Mutating a nanobody against a Flavobacteriaceae phosphotransfer protein

The target is a putative two-component system histidine-containing phosphotransfer protein from Flavobacteriaceae, or possibly one domain of it.

Target sequence: MEQPNLDYINEIAGGDPTFVDKLLDVVKKELPEEIQLYEKNFNDSAFAKAAENVHKLKHKLGILGLSQGYELAIAYEEELRNGKSTLKKKFDSLLDSCNRFISDL

Starting nanobody, numbered sequentially along the chain: QVQLVESGGGLVQAGGSLRLSCAASGFSLRYLEVAWYRQAPGKEREWVAAIDPITGSTKYADSVKGRFTISRDNAKNTVYLQMNSLKPEDTAVYYCYVDGVLEYWGQGTQVTVSA

A model of the two together, with the target as the first chain:
């Protein structure tokens, strides 16, 4: 079972701790805002806009090392564009995991 | 010194080929989505191609499908755009863009395709 981690962020930053902090600051700021917007658009049944929100969120999943979660997000984005949401519960659980991880940093 | 630097542009006759490079310095492109955009004189910047950072899948604009190929070389920290069967309408400044968490643009490289 994969868990959020900093391995990809460390590789992107090339071992520069200042750049790691910069990437983490972006994720800490944007992830809650993007989740909030996703939830609003989903609850309003604006599924095309919710799919755009999922598209941005998947990049955060990806750099937090969640390769399987990233592929789930690709599938969920496509579902939303077709008016379906069978993957919502799994996707929301990934978001919760990421939120807990960044809050402990 | 975080930079994206495009290179490989130039003047080429219609039907010719060019290979553009986008080299990153100060950070690794690994795990980041990289896209090519282009902007012709008097037109808006348009998306051309992208390579997915996790799956490796590629996507292309309809106007370039079958002619352009995006690829990634992680060892060289570089993304390429191989442009074949070039047409005058491909004339533009080509930009490399890192999407997602980091949103960096390169400065662009000019491609001019003469009839």
């Amino acid at each position: 079972m994969e868990q959020p981690n900093l391995d990809y962020i460390n590789e992107i930053a090339g071992g520069d701790p200042t750049f790691v902090d910069k990437l983490l600051d972006v994720v800490k700021k944007e992830l809650p805002e993007e989740i909030q917007l996703y939830e609003k658009n989903f609850n309003d049944s604006a599924f095309a806009k919710a799919a755009e929100n999922v598209h941005k969120l998947k990049h955060k999943l990806g750099i937090l090392g969640l390769s399987q979660g990233y592929e789930l997000a690709i599938a969920y984005e496509e579902e939303l564009r077709n008016g379906k949401s069978t993957l919502k519960k799994k996707f929301d659980s990934l978001l919760d995991s990421c939120n807990r991880f960044i809050s402990d940093l | 010194q975080v930079q994206l630097v495009e290179s490989g542009g130039g003047l080429v006759q219609a039907g010719g080929s060019l290979r553009l490079s986008c080299a990153a310095s100060g950070f690794s492109l690994r795990y980041l989505e990289v896209a090519w955009y282009r902007q012709a004189p008097g037109k808006e910047r348009e998306w051309v191609a992208a390579i997915d950072p996790i799956t490796g899948s590629t996507k292309y604009a309809d106007s370039v499908k079958g002619r352009f190929t995006i690829s990634r070389d992680n060892a060289k920290n570089t993304v390429y755009l191989q442009m074949n069967s070039l047409k005058p309408e491909d004339t533009a400044v080509y930009y490399c863009y890192v999407d997602g968490v980091l949103e960096y643009w390169g400065q662009g490289t000019q491609v001019t395709v003469s009839a």

All structures here are predicted, and every verdict on binding is computed from them rather than measured.

Trial 1. The parent, meaning the best design so far, is the starting nanobody. Is mutating its Ser28 to Thr, Leu32 to Met and Leu102 to Glu predicted to enhance affinity, reduce it or be neutral?

Result: Predicted affinity falls sharply. In the parent, CDR1 residues Ser28 and Leu32 rest against target Ile12, while CDR3 Leu102 lies on target Phe19 and Leu23. The variant has no reliable docked structure. A charge on that greasy patch is a plausible cause, though any of the mutations could contribute.

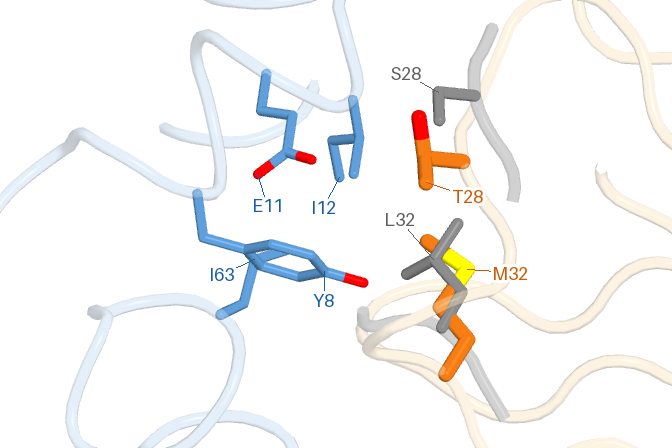
Ser28 to Thr and Leu32 to Met near target Tyr8, Glu11, Ile12 and Ile63, with old side chains gray, new ones orange and target residues blue. Here and below, any dashes link polar atoms that lie close in one sampled model; the text follows the consensus of the predictions, so the two can differ.

Trial 2. If we introduce Pro53 to Asn and Val101 to Leu, should we expect improvement?

Result: No, expect a decline. CDR2 Pro53 leans on target Tyr70, whereas Asn finds no stable partner. Leu101 keeps valine's contacts with target Val26, Lys60 and Ile63 and adds Leu23 and Val27, but binder Tyr104 loses its hydrogen bond to target Lys22. Reaching more residues need not make a better interface.

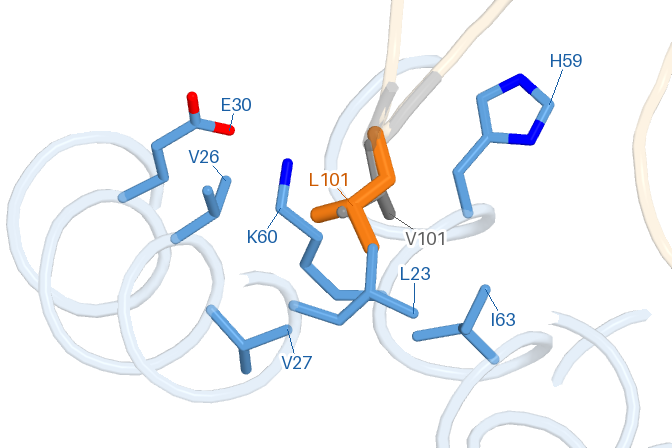
Val101 to Leu among target Leu23, Val26, Val27, Lys60 and Ile63.

Trial 3. Do Ser28 to Lys and Leu29 to Ile sacrifice predicted binding strength?

Result: No, modelled strength is preserved, and the parent stays. Lys28 retains the backbone-to-backbone hydrogen bond with target Ile12, which needs no particular side chain, and also lies against target Glu11. Neither Leu nor Ile at binder position 29 steadily touches the target.

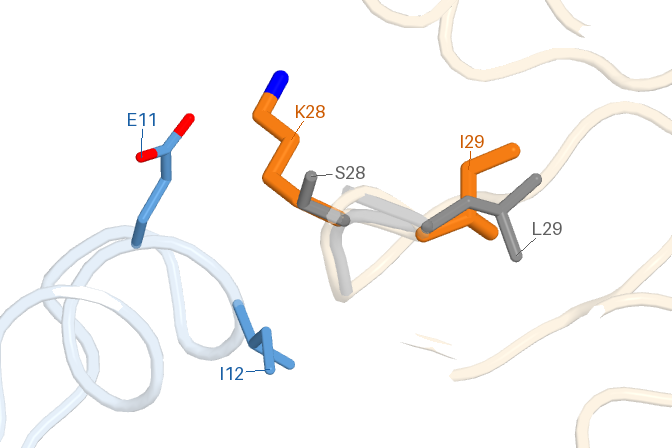
Ser28 to Lys and Leu29 to Ile beside target Glu11 and Ile12.

Trial 4. We need a binder predicted to be at least as good as the parent. Does a variant with Arg30 to Tyr, Tyr31 to Thr and Ile54 to Phe clear that bar?

Result: No, it is predicted to fall far short. The parent's Arg30 forms a salt bridge with target Glu11, and its Tyr31 hydrogen-bonds to that glutamate while covering target Tyr8 and Ile12. Binder Ile54 meets target Tyr70. The variant cannot be placed with confidence, perhaps because it gives up both the positive charge and the ring at position 31.

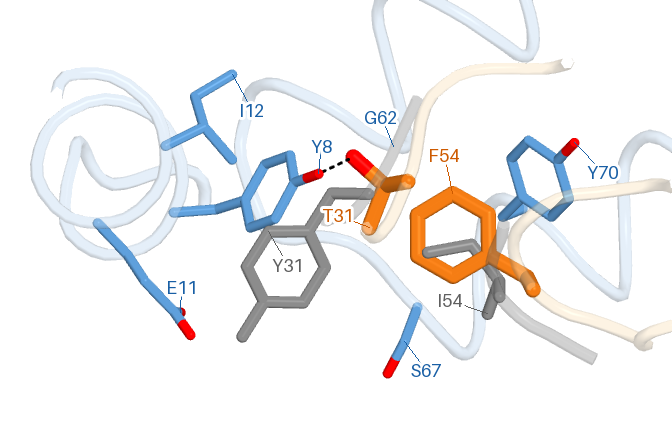
Tyr31 to Thr and Ile54 to Phe with target Tyr8, Glu11, Ile12 and Tyr70.

Trial 5. Is there any predicted binding penalty from Tyr31 to Asp and Gly100 to His?

Result: Yes, a large predicted penalty. No dependable binding arrangement emerges. Gly100 only grazes target His59 in the parent, so suspicion falls more on Asp31, which would replace a broad ring with a negative charge beside target Glu11.

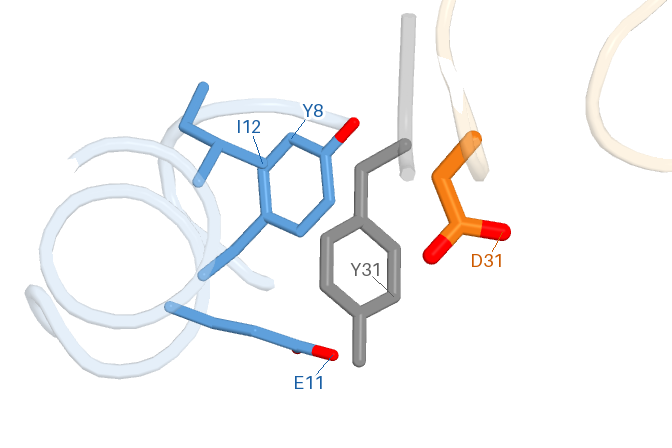
Tyr31 to Asp beside target Tyr8, Glu11 and Ile12.

Trial 6. How should we categorise the predicted effect of Leu32 to Ile and Gly100 to Tyr?

Result: Affinity-reducing in the model. Ile32 still touches target Ile12. Tyr100 reaches much further than glycine, lying along target His55, Lys56 and His59, with a hydrogen bond to His55 and a backbone one to Lys60. Binder Tyr104 lets go of target Lys22, but the contacts do not clearly explain the decline.

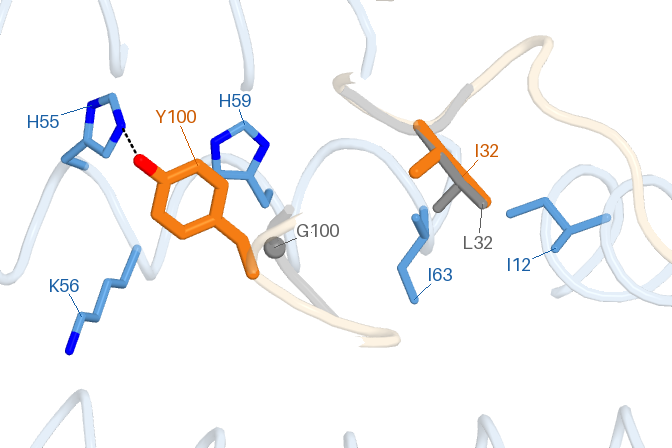
Gly100 to Tyr and Leu32 to Ile with target Ile12, His55, Lys56 and His59.

Trial 7. Should we expect Asp99 to His, Leu102 to Ile and Glu103 to Lys to improve the binder?

Result: No, expect no meaningful change, so the parent is kept. His99 drops aspartate's faint touch on target His59, and Ile102 holds target Phe19 but not Leu23. Binder Val101 and Tyr104 lose target Lys60 and Lys22 respectively. Lys103, unlike the glutamate it replaces, forms a salt bridge with target Glu30, which may offset those losses.

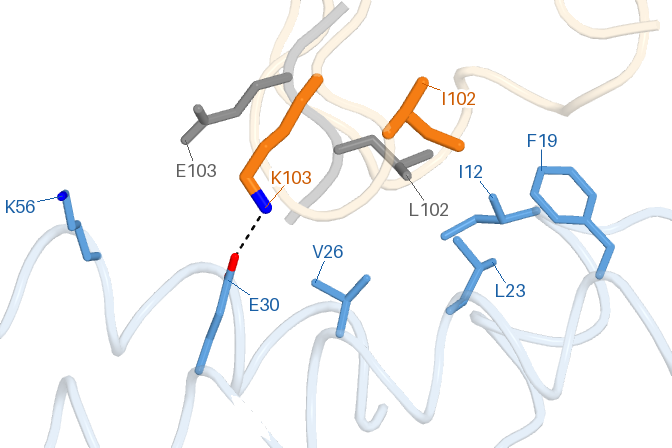
Leu102 to Ile and Glu103 to Lys with target Phe19, Leu23 and Glu30.

Trial 8. Is predicted strength sacrificed by Phe27 to Ser, Tyr31 to Phe and Leu102 to Thr?

Result: Yes, much of the predicted strength is lost, and the docking becomes uncertain. The parent's Phe27 and Leu102 both press on target Phe19, which small polar replacements would probably cover poorly. Phe31 also lacks the hydroxyl that tyrosine can offer target Glu11.

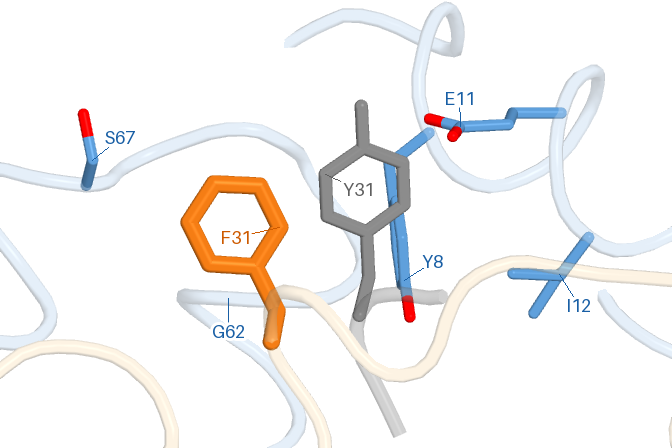
Tyr31 to Phe near target Tyr8, Glu11 and Ile12.

Trial 9. Is a variant with Ser28 to Arg, Leu29 to Ile and Tyr31 to Trp predicted to be at least as good as the parent?

Result: Yes, it is predicted to surpass the parent, and all three mutations are carried forward. Arg28 keeps the backbone bond to target Ile12 and adds packing on Glu11, while Ile29 makes no lasting contact. Trp31 preserves tyrosine's contacts with target Tyr8, Glu11 and Ile12, including the hydrogen bond. Its larger ring may fit better, since the similar Lys28 and Ile29 pair gives no gain in trial 3, but Arg28 could share the credit.

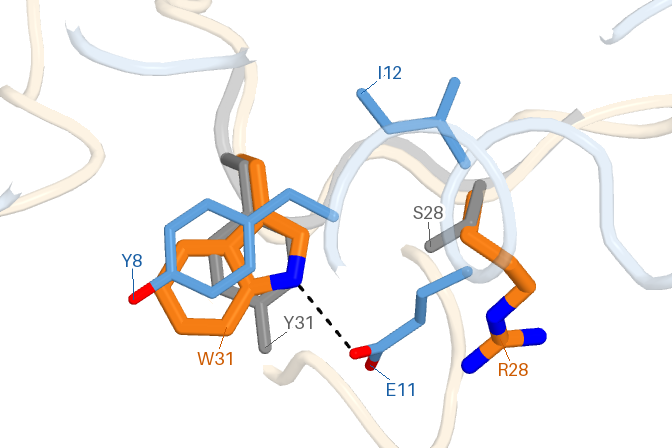
Tyr31 to Trp and Ser28 to Arg against target Tyr8, Glu11 and Ile12.

Trial 10. Do Leu32 to Phe and Ile54 to Pro carry a predicted binding penalty?

Result: Yes, the computed penalty is heavy. Phe32 still meets target Ile12, but Pro54 keeps only Ser67 of isoleucine's target partners, losing Tyr70. Binder Val2 and Phe27 both leave target Phe19. New polar links to target Tyr8, Lys58 and His59 do not compensate, suggesting that the binder shifts at the expense of hydrophobic packing.

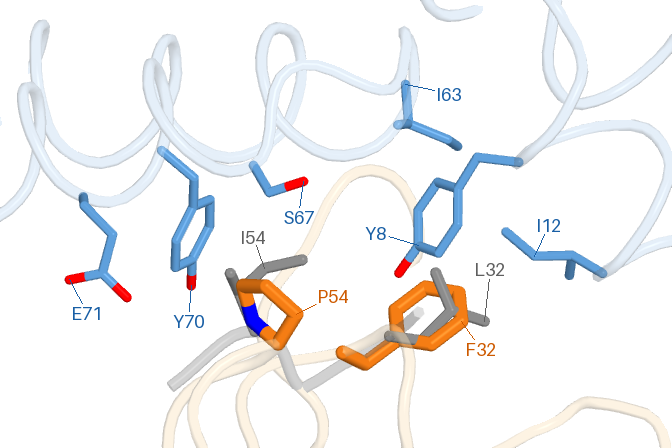
Ile54 to Pro and Leu32 to Phe with target Ile12, Ser67 and Tyr70.

Trial 11. Are Gly100 to Arg and Val101 to Ile predicted to be enhancing, reducing or neutral?

Result: Affinity-neutral in the model, and neither is kept. Gly100 just brushes target His59 and Lys60, and Arg100 finds no consistent partner. Ile101, branched and hydrophobic like valine, gives up target His59 but retains Val26, Lys60 and Ile63.

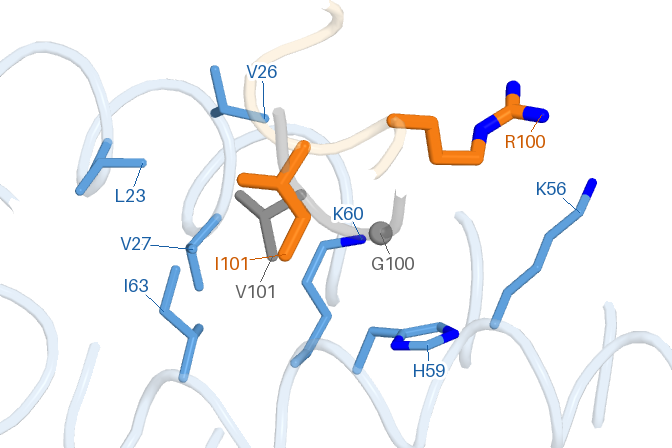
Val101 to Ile and Gly100 to Arg near target Val26, His59, Lys60 and Ile63.

Trial 12. If we introduce Pro53 to Lys, Asp99 to Glu and Val101 to Ile, should we expect a better binder?

Result: No, expect a steep decline. Lys53 hydrogen-bonds to target His59 and packs on Tyr70, which this parent's proline only skims. Glu99, like aspartate, stays marginal. Ile101 trades target His59 and Lys60 for Leu23 and Val27, and binder Tyr104 loses its bond to target Lys22. Ile101 is tolerated in trial 11, so losing the rigid proline is a reasonable but unproven explanation.

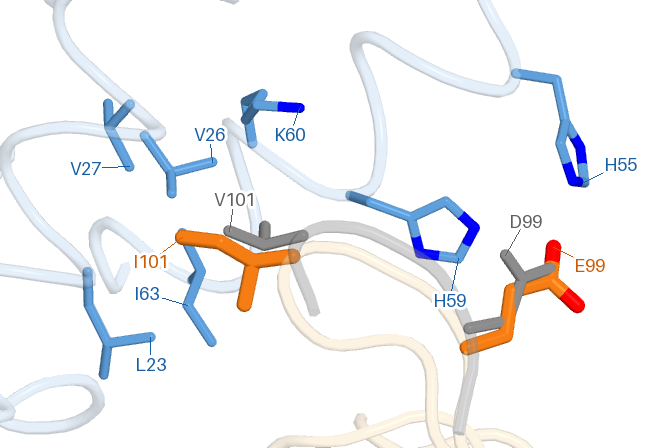
Val101 to Ile and Asp99 to Glu with target Leu23, Val27, His55 and His59.

Trial 13. Do Arg28 to Asn and Trp31 to Phe give up predicted binding strength?

Result: Yes, modelled strength drops. Asn28 keeps the backbone bond to target Ile12 but no longer reaches Glu11. Phe31 covers the same target residues as tryptophan, yet its ring has no hydrogen-bond donor for Glu11. Both mutations loosen the hold on that glutamate, which probably accounts for the loss.

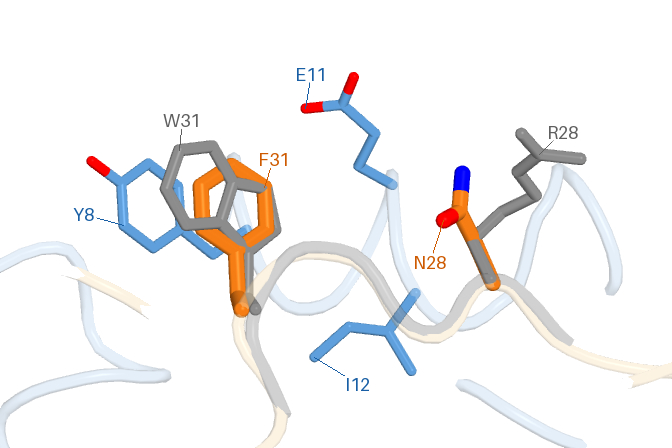
Trp31 to Phe and Arg28 to Asn beside target Tyr8, Glu11 and Ile12.

Trial 14. With Thr55 to Ile and Asp99 to Gln, is the variant predicted to clear the bar set by the parent?

Result: Yes, it is predicted to do better, and it becomes the parent. In CDR2, Ile55 keeps threonine's contact with target Glu71 and extends to Ile74, while neighbouring Ile54 gains target Gly62. Gln99 loses aspartate's slight contact with target His59, and binder Val101 releases target Val26 and Lys60. Added hydrophobic packing by Ile55 is the likeliest benefit, although removing the charge at 99 may also help.

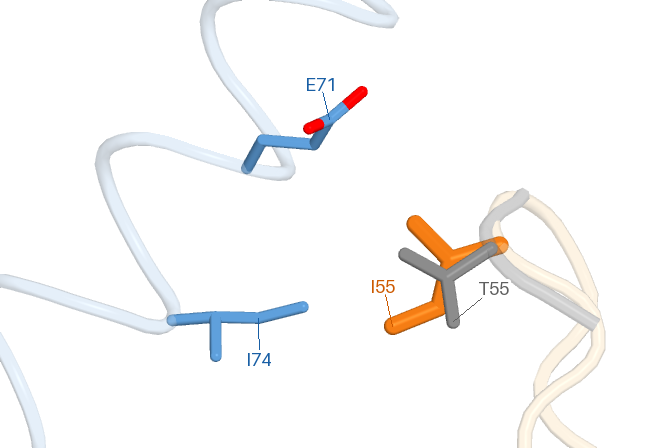
Thr55 to Ile against target Glu71 and Ile74.

Trial 15. Is any binding penalty expected from Phe27 to Val, Arg30 to Asn and Ile54 to His?

Result: Yes, a severe one is expected. Val27 loses phenylalanine's contact with target Phe19 and hardly reaches Ile12. Asn30 cannot replace the salt bridge to target Glu11, and His54 leaves target Gly62, Ser67 and Tyr70 for Tyr8. Binder Arg28 and Trp31 also lose their hydrogen bonds, so CDR1 appears to come loose, even as binder Val101 regains target Val26 and Lys60.

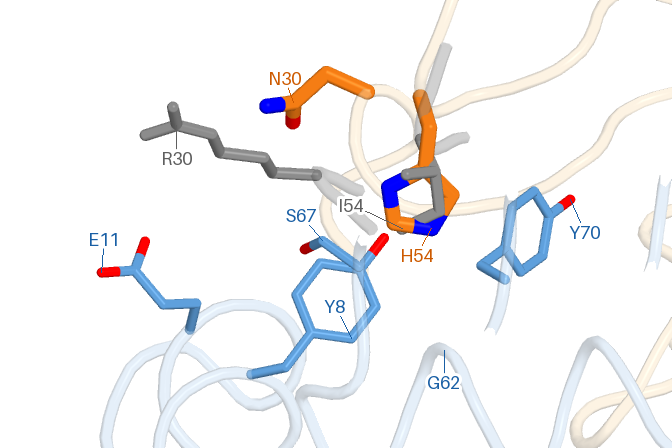
Ile54 to His and Arg30 to Asn with target Tyr8, Glu11, Ser67 and Tyr70.

Trial 16. Which category of predicted effect fits Arg30 to Asn, Trp31 to Thr and Leu102 to Met?

Result: Strongly affinity-reducing by prediction, with no trustworthy complex to inspect. Met102 is still hydrophobic and might suit target Phe19 and Leu23. As in trial 4, the more likely trouble is removing both the salt bridge and the aromatic ring that engage target Glu11.

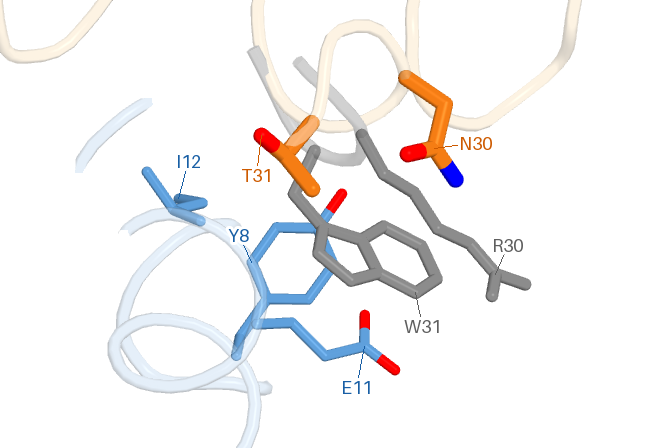
Trp31 to Thr and Arg30 to Asn near target Tyr8, Glu11 and Ile12.

Trial 17. Should we expect improvement from Leu32 to Glu and Leu102 to Gly?

Result: No, expect a large decline, with no convincing docked position. Glu32 would put a charge where leucine meets target Ile12, and Gly102 has no side chain to cover target Phe19 and Leu23. Either could undermine the hydrophobic contact.

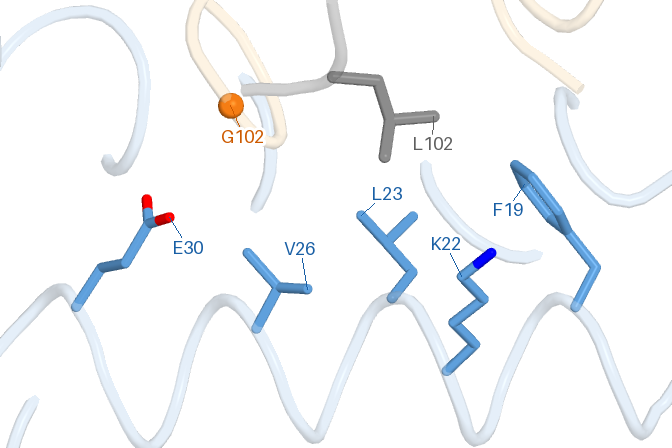
Leu102 to Gly near target Phe19, Lys22 and Leu23.

The best design overall comes from trial 14 and carries Ser28 to Arg, Leu29 to Ile, Tyr31 to Trp, Thr55 to Ile and Asp99 to Gln. Its interface is confidently modelled, and it is predicted to be far better than the start.

Final sequence: QVQLVESGGGLVQAGGSLRLSCAASGFRIRWLEVAWYRQAPGKEREWVAAIDPIIGSTKYADSVKGRFTISRDNAKNTVYLQMNSLKPEDTAVYYCYVQGVLEYWGQGTQVTVSA

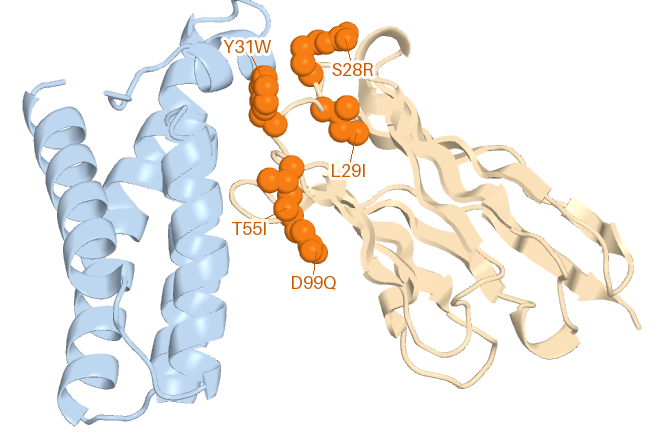
The whole final complex, with the target pale blue, the binder pale orange and side chains that differ from the start shown as orange spheres.

What does this target want from a binder? Every trial changes several residues, so individual preferences remain inferences. Around target Tyr8, Glu11 and Ile12, the predictions favor an aromatic hydrogen-bond donor at binder position 31, with Trp in the best designs, alongside Arg30 for the salt bridge and Leu32 for packing. Position 28 contributes a backbone bond, and Arg there also reaches target Glu11.

Over target Phe19 and Leu23, they favor hydrophobic cover from binder Val2, Phe27 and Leu102, with binder Tyr104 bonding to target Lys22 nearby. Compact, branched Val101 suits target Ile63. Across target Ser67, Tyr70, Glu71 and Ile74, they favor the nonpolar run of binder Pro53, Ile54 and Ile55, with binder Asp52 hydrogen-bonding to target Tyr70. Binder positions 29, 99 and 103 appear more flexible in what they accept.

The predictions argue against small or acidic residues at binder position 31, removing Arg30, shrinking Phe27, replacing Leu32, Pro53 or Ile54, and putting polar residues or glycine at 102. New contacts alone are a poor guide, since several variants gain them and are still predicted to bind less well.